# Editing an antibody Fv against a predicted NifX-family Fe-Mo cluster-binding protein

The target is a predicted Fe-Mo cluster-binding protein of the NifX family from Campylobacterota, possibly just one domain of it.

Target sequence: MRVVYPTDENMGYLSRRGAHFGKAKFYTIIILEDGKIVDVDVIENPGHSSGACANAVSNIMALNPDALVVSGIGGSPAAKFAEAGLDVYYDPESPTVEKSIEKLLKNELKNISGQGTCSAH

Starting Fv, with heavy (H:) and light (L:) chains each numbered sequentially: VH: QVQLVQSGAEVKKPGASVKVSCETSGYTFTHDNSSWVRQAPGHGLEWMGWINPNIGETNYAQKLQGRVTMTTDTSTSTAYMELRSLRSDDTAVYYCARSMPLRRTLDYWGQGTLVTVSS VL: DIQMTQSPSSVSASVGDRVTITCRASQGISDKLAWFQHKPGKAPKLLIYAASTLQSGVPSRFSGSGSGTDFTLTISSLQPEDFATYYCQQYFGQRLTFGQGTRLEIK

This is the structural model for those sequences.
């Protein structure tokens, strides 16, 4: 099972999480088996410097994700992920991937079901 | 060992409500979702919905929206399913099942509860 | 909602036979498919998830294959305890759906 985190660092699961899923410098991919982390990949976000939201959905889907965990996401990208069958979880609080994945594994995170979280912008 | 033990059989009249319980043991109740599935006589399995007992999030089958409510009591590790405005075609065996939140697979099941709706 | 269609509706077979059951989704569901065995008076039993991953404790004579829209359950050498109804179930979306079932009977 592949869980994608937008991150600002290339520090594996210790990486700081990005505030905006499309503007992060990296995508950190957590590989889970039987509820345990078995591998971690970090990939540079190709859209980091170039209007990241426009291409972010396709860039993330190219990673073959089973789930995405965001600190925030707009309504349009959230709807596109839902149409593609991708679970998108909302974690506005955890500073690192490690802290967030612990919450995900404990069933503490909401699945946002195609709804955005950044309606105030 | 994982166990899901359901409440006993019930007989109801049309228009009434039924609430089925599912007491769980052998796992951390809040870490997994609880799903409900039913089977009417002569029919296949029908998924009814799931609940996340940690945060209270629910998702119901489209045809049951407005008639079903799923709740939990984390102090007793018990899931509940309430079906309102019962009809004769709600006669079924009702199952609870553990569903893993990331895979949504139903790996452990309760023994089933027969609910009969007759006039 | 995603519709799941199973084929055949029933199959009659003998102990030792190879049995194949198919399941078709109304849209692509990746590998998000599970197979269940259900016997009268018993709870359903998970056999396979992620289209091809065998659940712990399930005999290796059960196997699954497929991705996208078309999926197959195979029993390589039928045993007396395998006579049951089999269901596929998609978990691609948040609303789960079952196929209508395939009844496997002793010949």
């Amino acid at each position: 099972m592949r869980v994608v985190y937008p991150t600002d660092e290339n520090m594996g699961y210790l990486s700081r999480r990005g505030a905006h899923f499309g503007k992060a410098k990296f995508y950190t991919i957590i590989i889970l088996e039987d509820g345990k982390i078995v591998d971690v990949d970090v990939i540079e976000n190709p859209g980091h410097s170039s209007g990241a939201c426009a291409n972010a959905v396709s860039n993330i889907m190219a990673l073959n994700p089973d789930a995405l965990v965001v600190s925030g996401i707009g309504g349009s990208p959230a709807a596109k992920f839902a149409e593609a069958g991708l679970d998108v979880y909302y974690d506005p609080e955890s500073p690192t991937v490690e802290k967030s994945i612990e919450k995900l594994l404990k069933n503490e995170l909401k699945n946002i079901s195609g709804q955005g979280t950044c309606s105030a912008h | 060992q994982v166990q899901l033990v359901q409440s006993g059989a019930e007989v109801k009249k049309p228009g009434a409500s039924v609430k089925v319980s599912c007491e769980t043991s052998g796992y951390t109740f809040t870490h997994d979702n609880s799903s409900w599935v039913r089977q009417a006589p002569g029919h296949g399995l029908e998924w009814m919905g799931w609940i996340n007992p940690n945060i209270g999030e629910t998702n119901y089958a489209q045809k049951l929206q407005g008639r079903v409510t799923m709740t939990t009591d984390t102090s007793t590790s018990t899931a509940y399913m309430e079906l309102r405005s019962l009809r004769s075609d709600d006669t079924a065996v009702y199952y609870c099942a553990r569903s893993m939140p990331l895979r949504r697979t139903l790996d452990y099941w309760g023994q089933g509860t027969l609910v009969t709706v007759s006039s | 909602d995603i519709q799941m269609t199973q084929s055949p509706s029933s199959v009659s077979a003998s102990v030792g036979d190879r049995v194949t059951i198919t399941c078709r989704a109304s849209q692509g569901i990746s590998d998000k498919l599970a197979w269940f065995q259900h016997k009268p008076g018993k709870a359903p039993k998970l056999l396979i998830y992620a289209a091809s991953t065998l659940q712990s404790g399930v005999p290796s004579r059960f196997s699954g294959s497929g991705s996208g829209t078309d999926f197959t359950l195979t029993i390589s050498s039928l045993q007396p305890e395998d006579f049951a109804t089999y269901y596929c179930q998609q978990y691609f979306g948040q609303r789960l759906t079952f196929g209508q079932g395939t009844r496997l009977e002793i010949k």

All structures and binding effects described here are computed, not measured.

## Round 1: H:Asn33 to Tyr

I need a binder at least as good as the reference, the best design so far. Does H:Asn33 to Tyr clear that bar?

Prediction: No, it falls short. In CDR-H1, H:Asn33 hydrogen-bonds to Asn107 in a target loop, whereas tyrosine only rests against it. New contacts with target Lys110 and Ser113 do not compensate, suggesting that the small amide's bond matters. The starting design remains the reference.

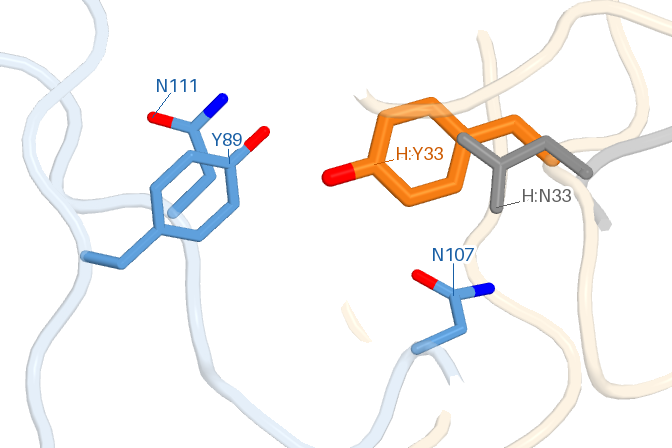
H:Asn33 to Tyr near target Tyr89, Asn107 and Asn111, with the old side chain gray, the new one orange and target residues blue. In every panel, a dashed line is a polar contact in that particular model; the text follows the consensus of the predictions, so the two can differ.

## Round 2: H:Leu102 to Tyr

If we change H:Leu102 to Tyr, do we lose affinity?

Prediction: No, affinity is kept. This CDR-H3 leucine lies against target Met1, Tyr89 and Leu104. Tyrosine keeps Met1 and trades the other two for Leu105, perhaps an even exchange of hydrophobic surface. Leucine stays.

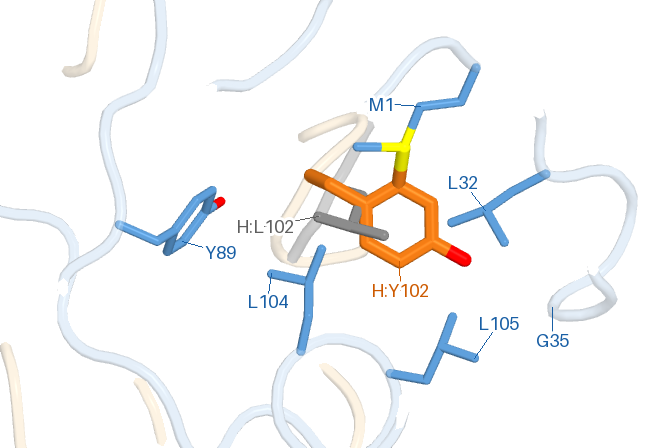
H:Leu102 to Tyr with target Met1, Tyr89, Leu104 and Leu105.

## Round 3: L:Tyr49 to Phe

What does L:Tyr49 to Phe do to complex formation?

Prediction: It leaves complex formation essentially unaffected. The framework tyrosine only grazes target Asp34, and phenylalanine makes no lasting contact, so the hydroxyl seems to contribute little. The edit is not kept.

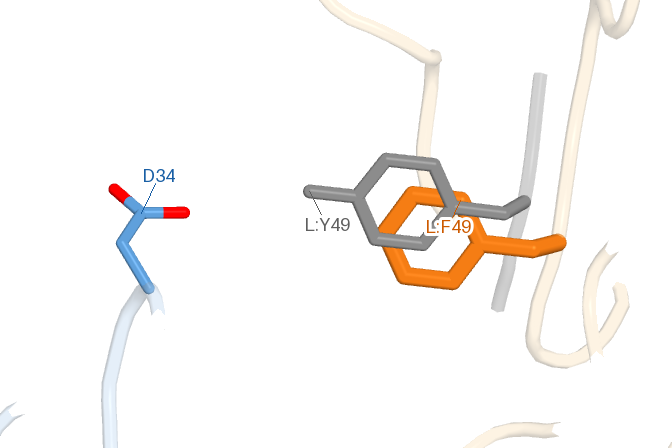
L:Tyr49 to Phe beside target Asp34.

## Round 4: H:Leu102 to Val

How does H:Leu102 to Val change binding?

Prediction: It leaves binding about as is. Though smaller, valine still reaches target Met1, Tyr89 and Leu104, and also meets Asp66. This patch appears tolerant of side-chain size. The reference is unchanged.

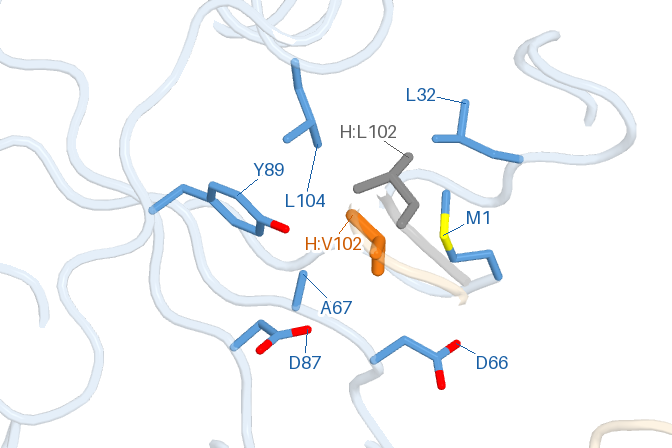
H:Leu102 to Val with target Met1, Asp66, Tyr89 and Leu104.

## Round 5: H:Asn52 to Phe, H:Asn54 to Trp, H:Glu57 to Gln

If the binder carried H:Asn52 to Phe, H:Asn54 to Trp and H:Glu57 to Gln, would binding get stronger?

Prediction: No, it would weaken greatly. All three sit in CDR-H2. In the reference, H:Asn52 hydrogen-bonds to the side chain and backbone of target Asn107, H:Asn54 bonds to the backbone of target Lys106, and H:Glu57 is peripheral.

The variant cannot be placed reliably on the target, so its contacts are unknown. Bulky rings plausibly break the asparagines' bonds and crowd the loop, but no single edit can be blamed. All are dropped.

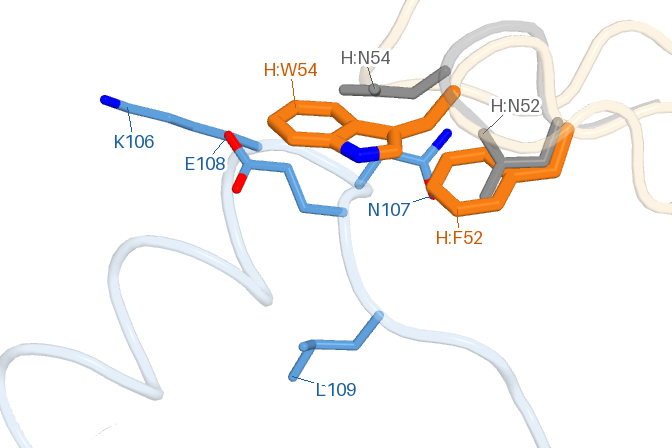
H:Asn52 to Phe and H:Asn54 to Trp, laid onto the earlier design's pose near target Lys106, Asn107 and Glu108.

## Round 6: H:Arg104 to Lys

Does H:Arg104 to Lys favour or disfavour binding?

Prediction: It favours binding. Both side chains form a salt bridge from CDR-H3 to Asp87 on a target strand. Elsewhere, H:Glu57 gains a hydrogen bond to the backbone of target Asn111. The more compact lysine may let the Fv settle differently, though the contacts do not establish a cause. This variant becomes the reference.

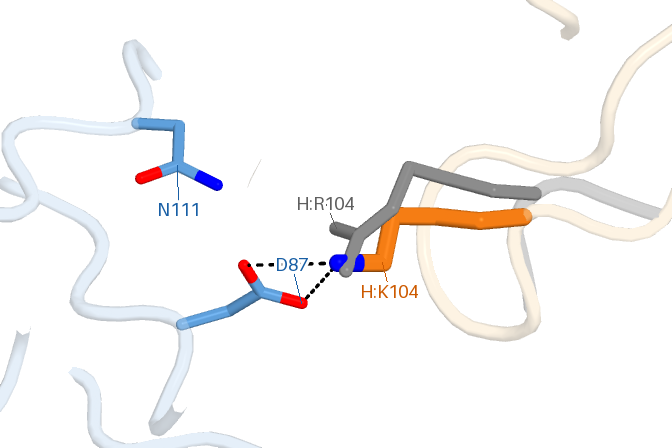
H:Arg104 to Lys with target Asp87 and Asn111.

## Round 7: L:Ser30 to Arg

Is the L:Ser30 to Arg variant at least as good as the reference?

Prediction: Yes, and it surpasses it. The CDR-L1 serine has no stable partner on the target, while arginine hydrogen-bonds to the backbone of target Pro65. Its length and hydrogen-bond donors suit a loop carbonyl that serine probably cannot reach. The edit joins H:Lys104 in the reference.

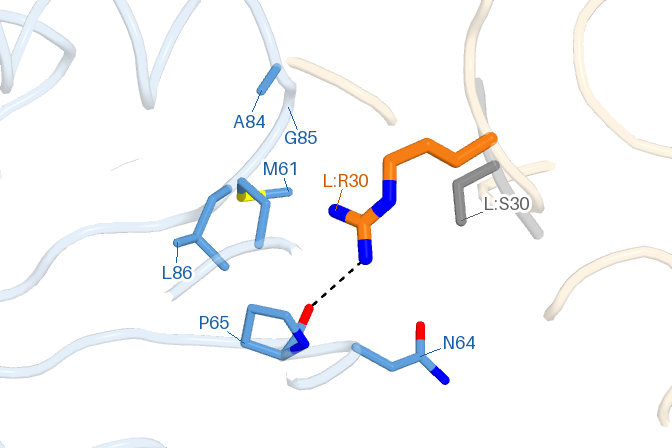
L:Ser30 to Arg near target Asn64, Pro65 and Gly85.

## Round 8: H:His31 to Trp

Does changing H:His31 to Trp cost affinity?

Prediction: No, affinity holds roughly level. Either CDR-H1 ring leans on Lys106 in a target helix, and the larger one finds no additional partner. Histidine stays.

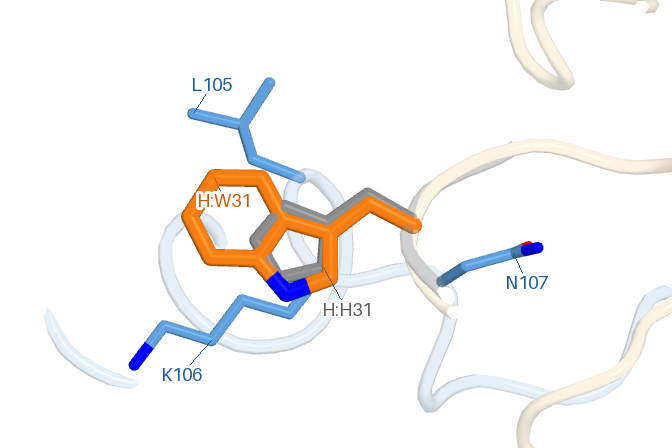
H:His31 to Trp beside target Leu105, Lys106 and Asn107.

## Round 9: H:Leu102 to Ile

How does H:Leu102 to Ile affect complex formation?

Prediction: Complex formation is about the same. Isoleucine retains target Met1 and Leu104 but loses Tyr89. Together with tyrosine and valine, it suggests that hydrophobic coverage matters more here than exact shape. The edit is set aside.

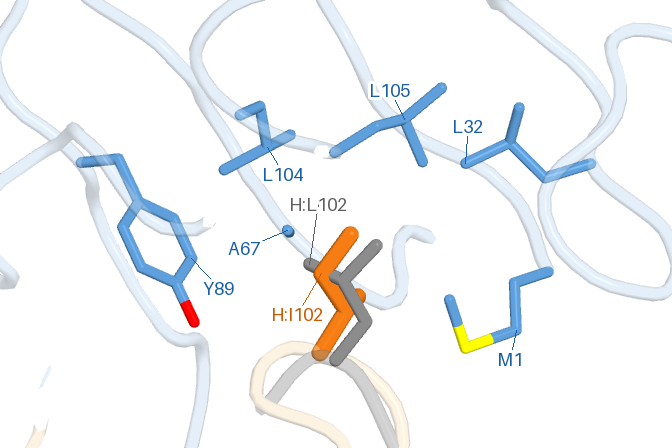
H:Leu102 to Ile with target Met1, Tyr89 and Leu104.

## Round 10: H:His31 to Tyr, H:Asp32 to Tyr, H:Glu57 to Gln

Briefly, how do H:His31 to Tyr, H:Asp32 to Tyr and H:Glu57 to Gln change binding?

Prediction: They boost binding. H:Tyr31 meets target Lys106 as histidine does, and H:Tyr32, like the aspartate, only brushes target Asn107. The clearest change is at H:57. Glutamate makes only glancing contact in the current reference, whereas glutamine sits against target Asn111 and hydrogen-bonds to its backbone. L:Gln94 also gains packing against target Ser113.

A neutral amide can both donate and accept hydrogen bonds, which may suit this loop. Removing two negative charges could help too, so the credit stays shared. All three edits enter the reference.

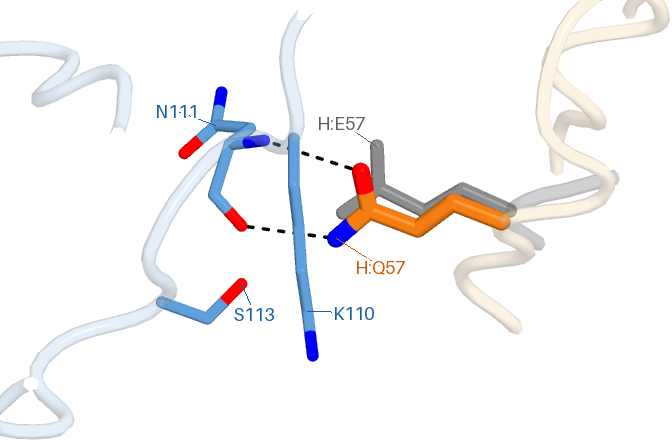
H:Glu57 to Gln with target Lys110, Asn111 and Ser113.

## Round 11: H:Tyr31 to His

Would returning H:Tyr31 to His strengthen binding?

Prediction: No, binding would stay about the same. The contact with target Lys106 persists, while L:Arg30 swaps a bond to the backbone of target Gly85 for one to Asn64. This reversal suggests that the previous gain comes mainly from H:Tyr32, H:Gln57 or both. The reference keeps tyrosine.

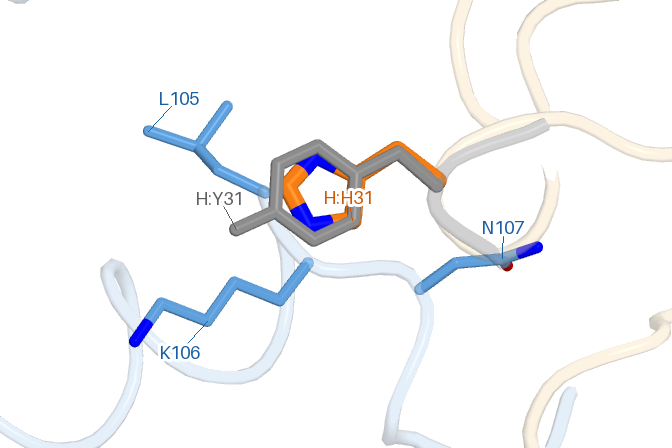
H:Tyr31 to His near target Lys106 and Asn107.

## Round 12: H:Thr30 to Asn, H:Tyr31 to Gln, L:Gln94 to Leu

Do H:Thr30 to Asn, H:Tyr31 to Gln and L:Gln94 to Leu favour or disfavour binding?

Prediction: Together they disfavour it. The CDR-H1 edits preserve the backbone bond from H:30 to target Asn107 and the contact of H:31 with target Lys106. In CDR-L3, leucine still touches target Ser113 but cannot make glutamine's hydrogen bond to target Asp87. L:Arg30 also loses its bond to target Gly85.

A nonpolar group replacing an aspartate's partner is a plausible cause, though it is not tested alone. None of the edits is kept.

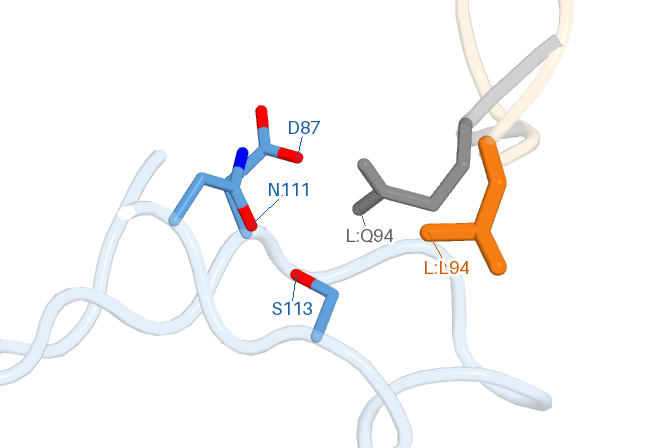
L:Gln94 to Leu with target Asp87, Asn111 and Ser113.

## Round 13: H:Arg103 to Ser

Does the H:Arg103 to Ser variant measure up to the reference?

Prediction: Yes, it roughly matches it. Both residues merely skim target Met1 from CDR-H3, so this charge seems dispensable. L:Arg30 again exchanges target Gly85 for Asn64. The reference stands.

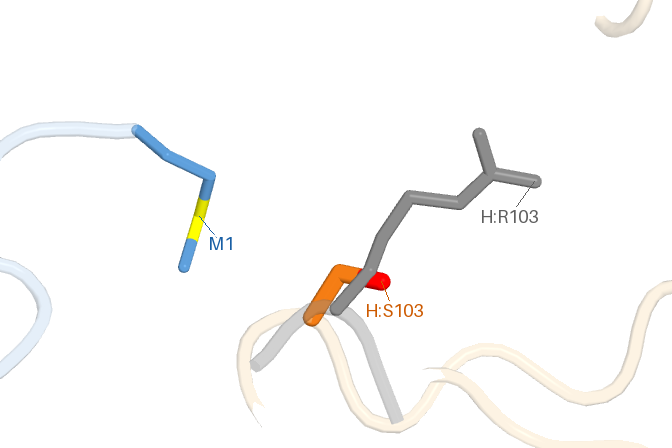
H:Arg103 to Ser beside target Met1.

## Round 14: H:Tyr31 to Val, H:Leu102 to Ile, L:Arg30 to Val

If we change H:Tyr31 to Val, H:Leu102 to Ile and L:Arg30 to Val, do we lose affinity?

Prediction: Yes, affinity falls. H:Val31 gives up target Lys106 but bonds to target Asn107 through its backbone. H:Ile102 contacts target Met1 and Leu104 instead of Tyr89 and Leu104. L:Val30 loses arginine's bonds to the backbones of target Pro65 and Gly85.

Since isoleucine is neutral alone and arginine helps alone in earlier rounds, L:Val30 is the leading suspect, although H:Val31 may contribute. The variant is discarded.

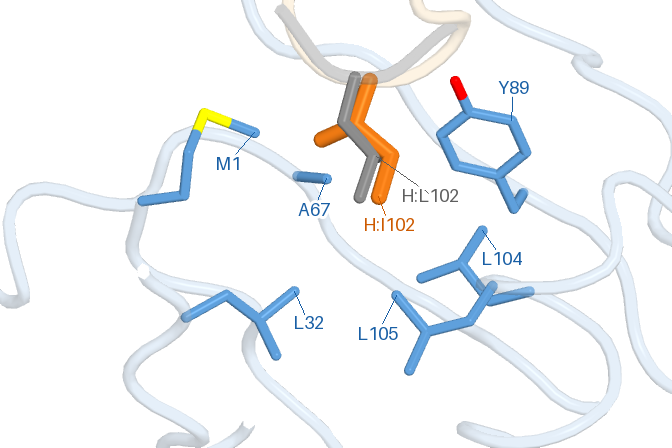
H:Leu102 to Ile among target Met1, Tyr89 and Leu104.

## Round 15: H:Tyr31 to Glu, H:Lys104 to Arg, L:Arg30 to Ser

What happens to complex formation with H:Tyr31 to Glu, H:Lys104 to Arg and L:Arg30 to Ser?

Prediction: It is disfavoured. H:Glu31 lies against target Lys106 without forming a salt bridge, H:Arg104 keeps the bridge to target Asp87, and L:Ser30 loses the bonds to target Pro65 and Gly85. Undoing two individually favourable edits probably explains the decline, leaving the glutamate's own effect unresolved. The reference is retained.

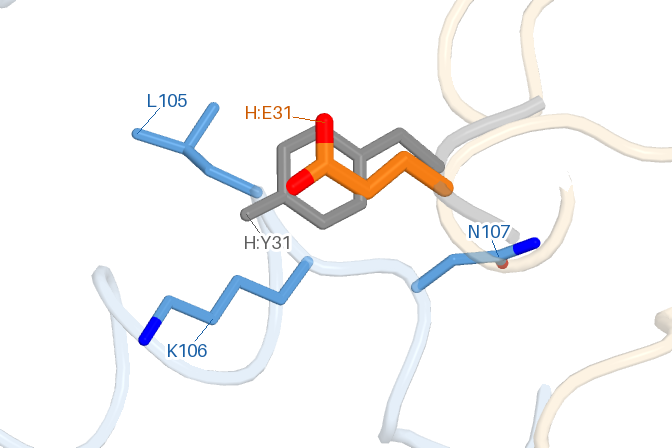
H:Tyr31 to Glu near target Leu105, Lys106 and Asn107.

## The resulting design

The best design is the round 10 variant, carrying H:His31 to Tyr, H:Asp32 to Tyr, H:Glu57 to Gln, H:Arg104 to Lys and L:Ser30 to Arg. It is predicted to bind far better than the start, with a confidently modelled interface.

Its sequence: VH: QVQLVQSGAEVKKPGASVKVSCETSGYTFTYYNSSWVRQAPGHGLEWMGWINPNIGQTNYAQKLQGRVTMTTDTSTSTAYMELRSLRSDDTAVYYCARSMPLRKTLDYWGQGTLVTVSS VL: DIQMTQSPSSVSASVGDRVTITCRASQGIRDKLAWFQHKPGKAPKLLIYAASTLQSGVPSRFSGSGSGTDFTLTISSLQPEDFATYYCQQYFGQRLTFGQGTRLEIK

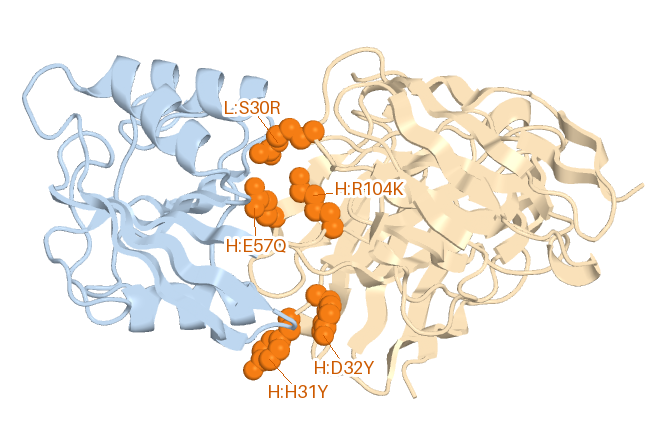
The whole final complex, with the target pale blue, the binder pale orange and side chains that differ from the start as orange spheres.

## What this target wants from a binder

The predictions favour small amides at H:33, H:52 and H:54, hydrogen-bonding around target Lys106 and Asn107 alongside the backbone of H:30. They also favour H:Gln57, at the backbone of target Asn111, in combination with H:Tyr32.

On the acidic side, they favour lysine over arginine at H:104 for target Asp87, with L:Gln94 as a second polar partner. L:Arg30 supplies the reach to bond with the target backbone at Pro65 and Gly85. L:Lys32 pairs with target Asp66, L:Phe92 covers target Ala84 and Gly85, and H:Ile55 lies against target Glu108 and Lys110, but these three are never varied.

There is latitude at H:102, where leucine, isoleucine, valine and tyrosine perform alike, and at H:31, where histidine, tyrosine and tryptophan do. The predictions argue against tyrosine at H:33 and, less directly because those edits come in groups, against bulky rings at H:52 and H:54, leucine at L:94 and valine at L:30.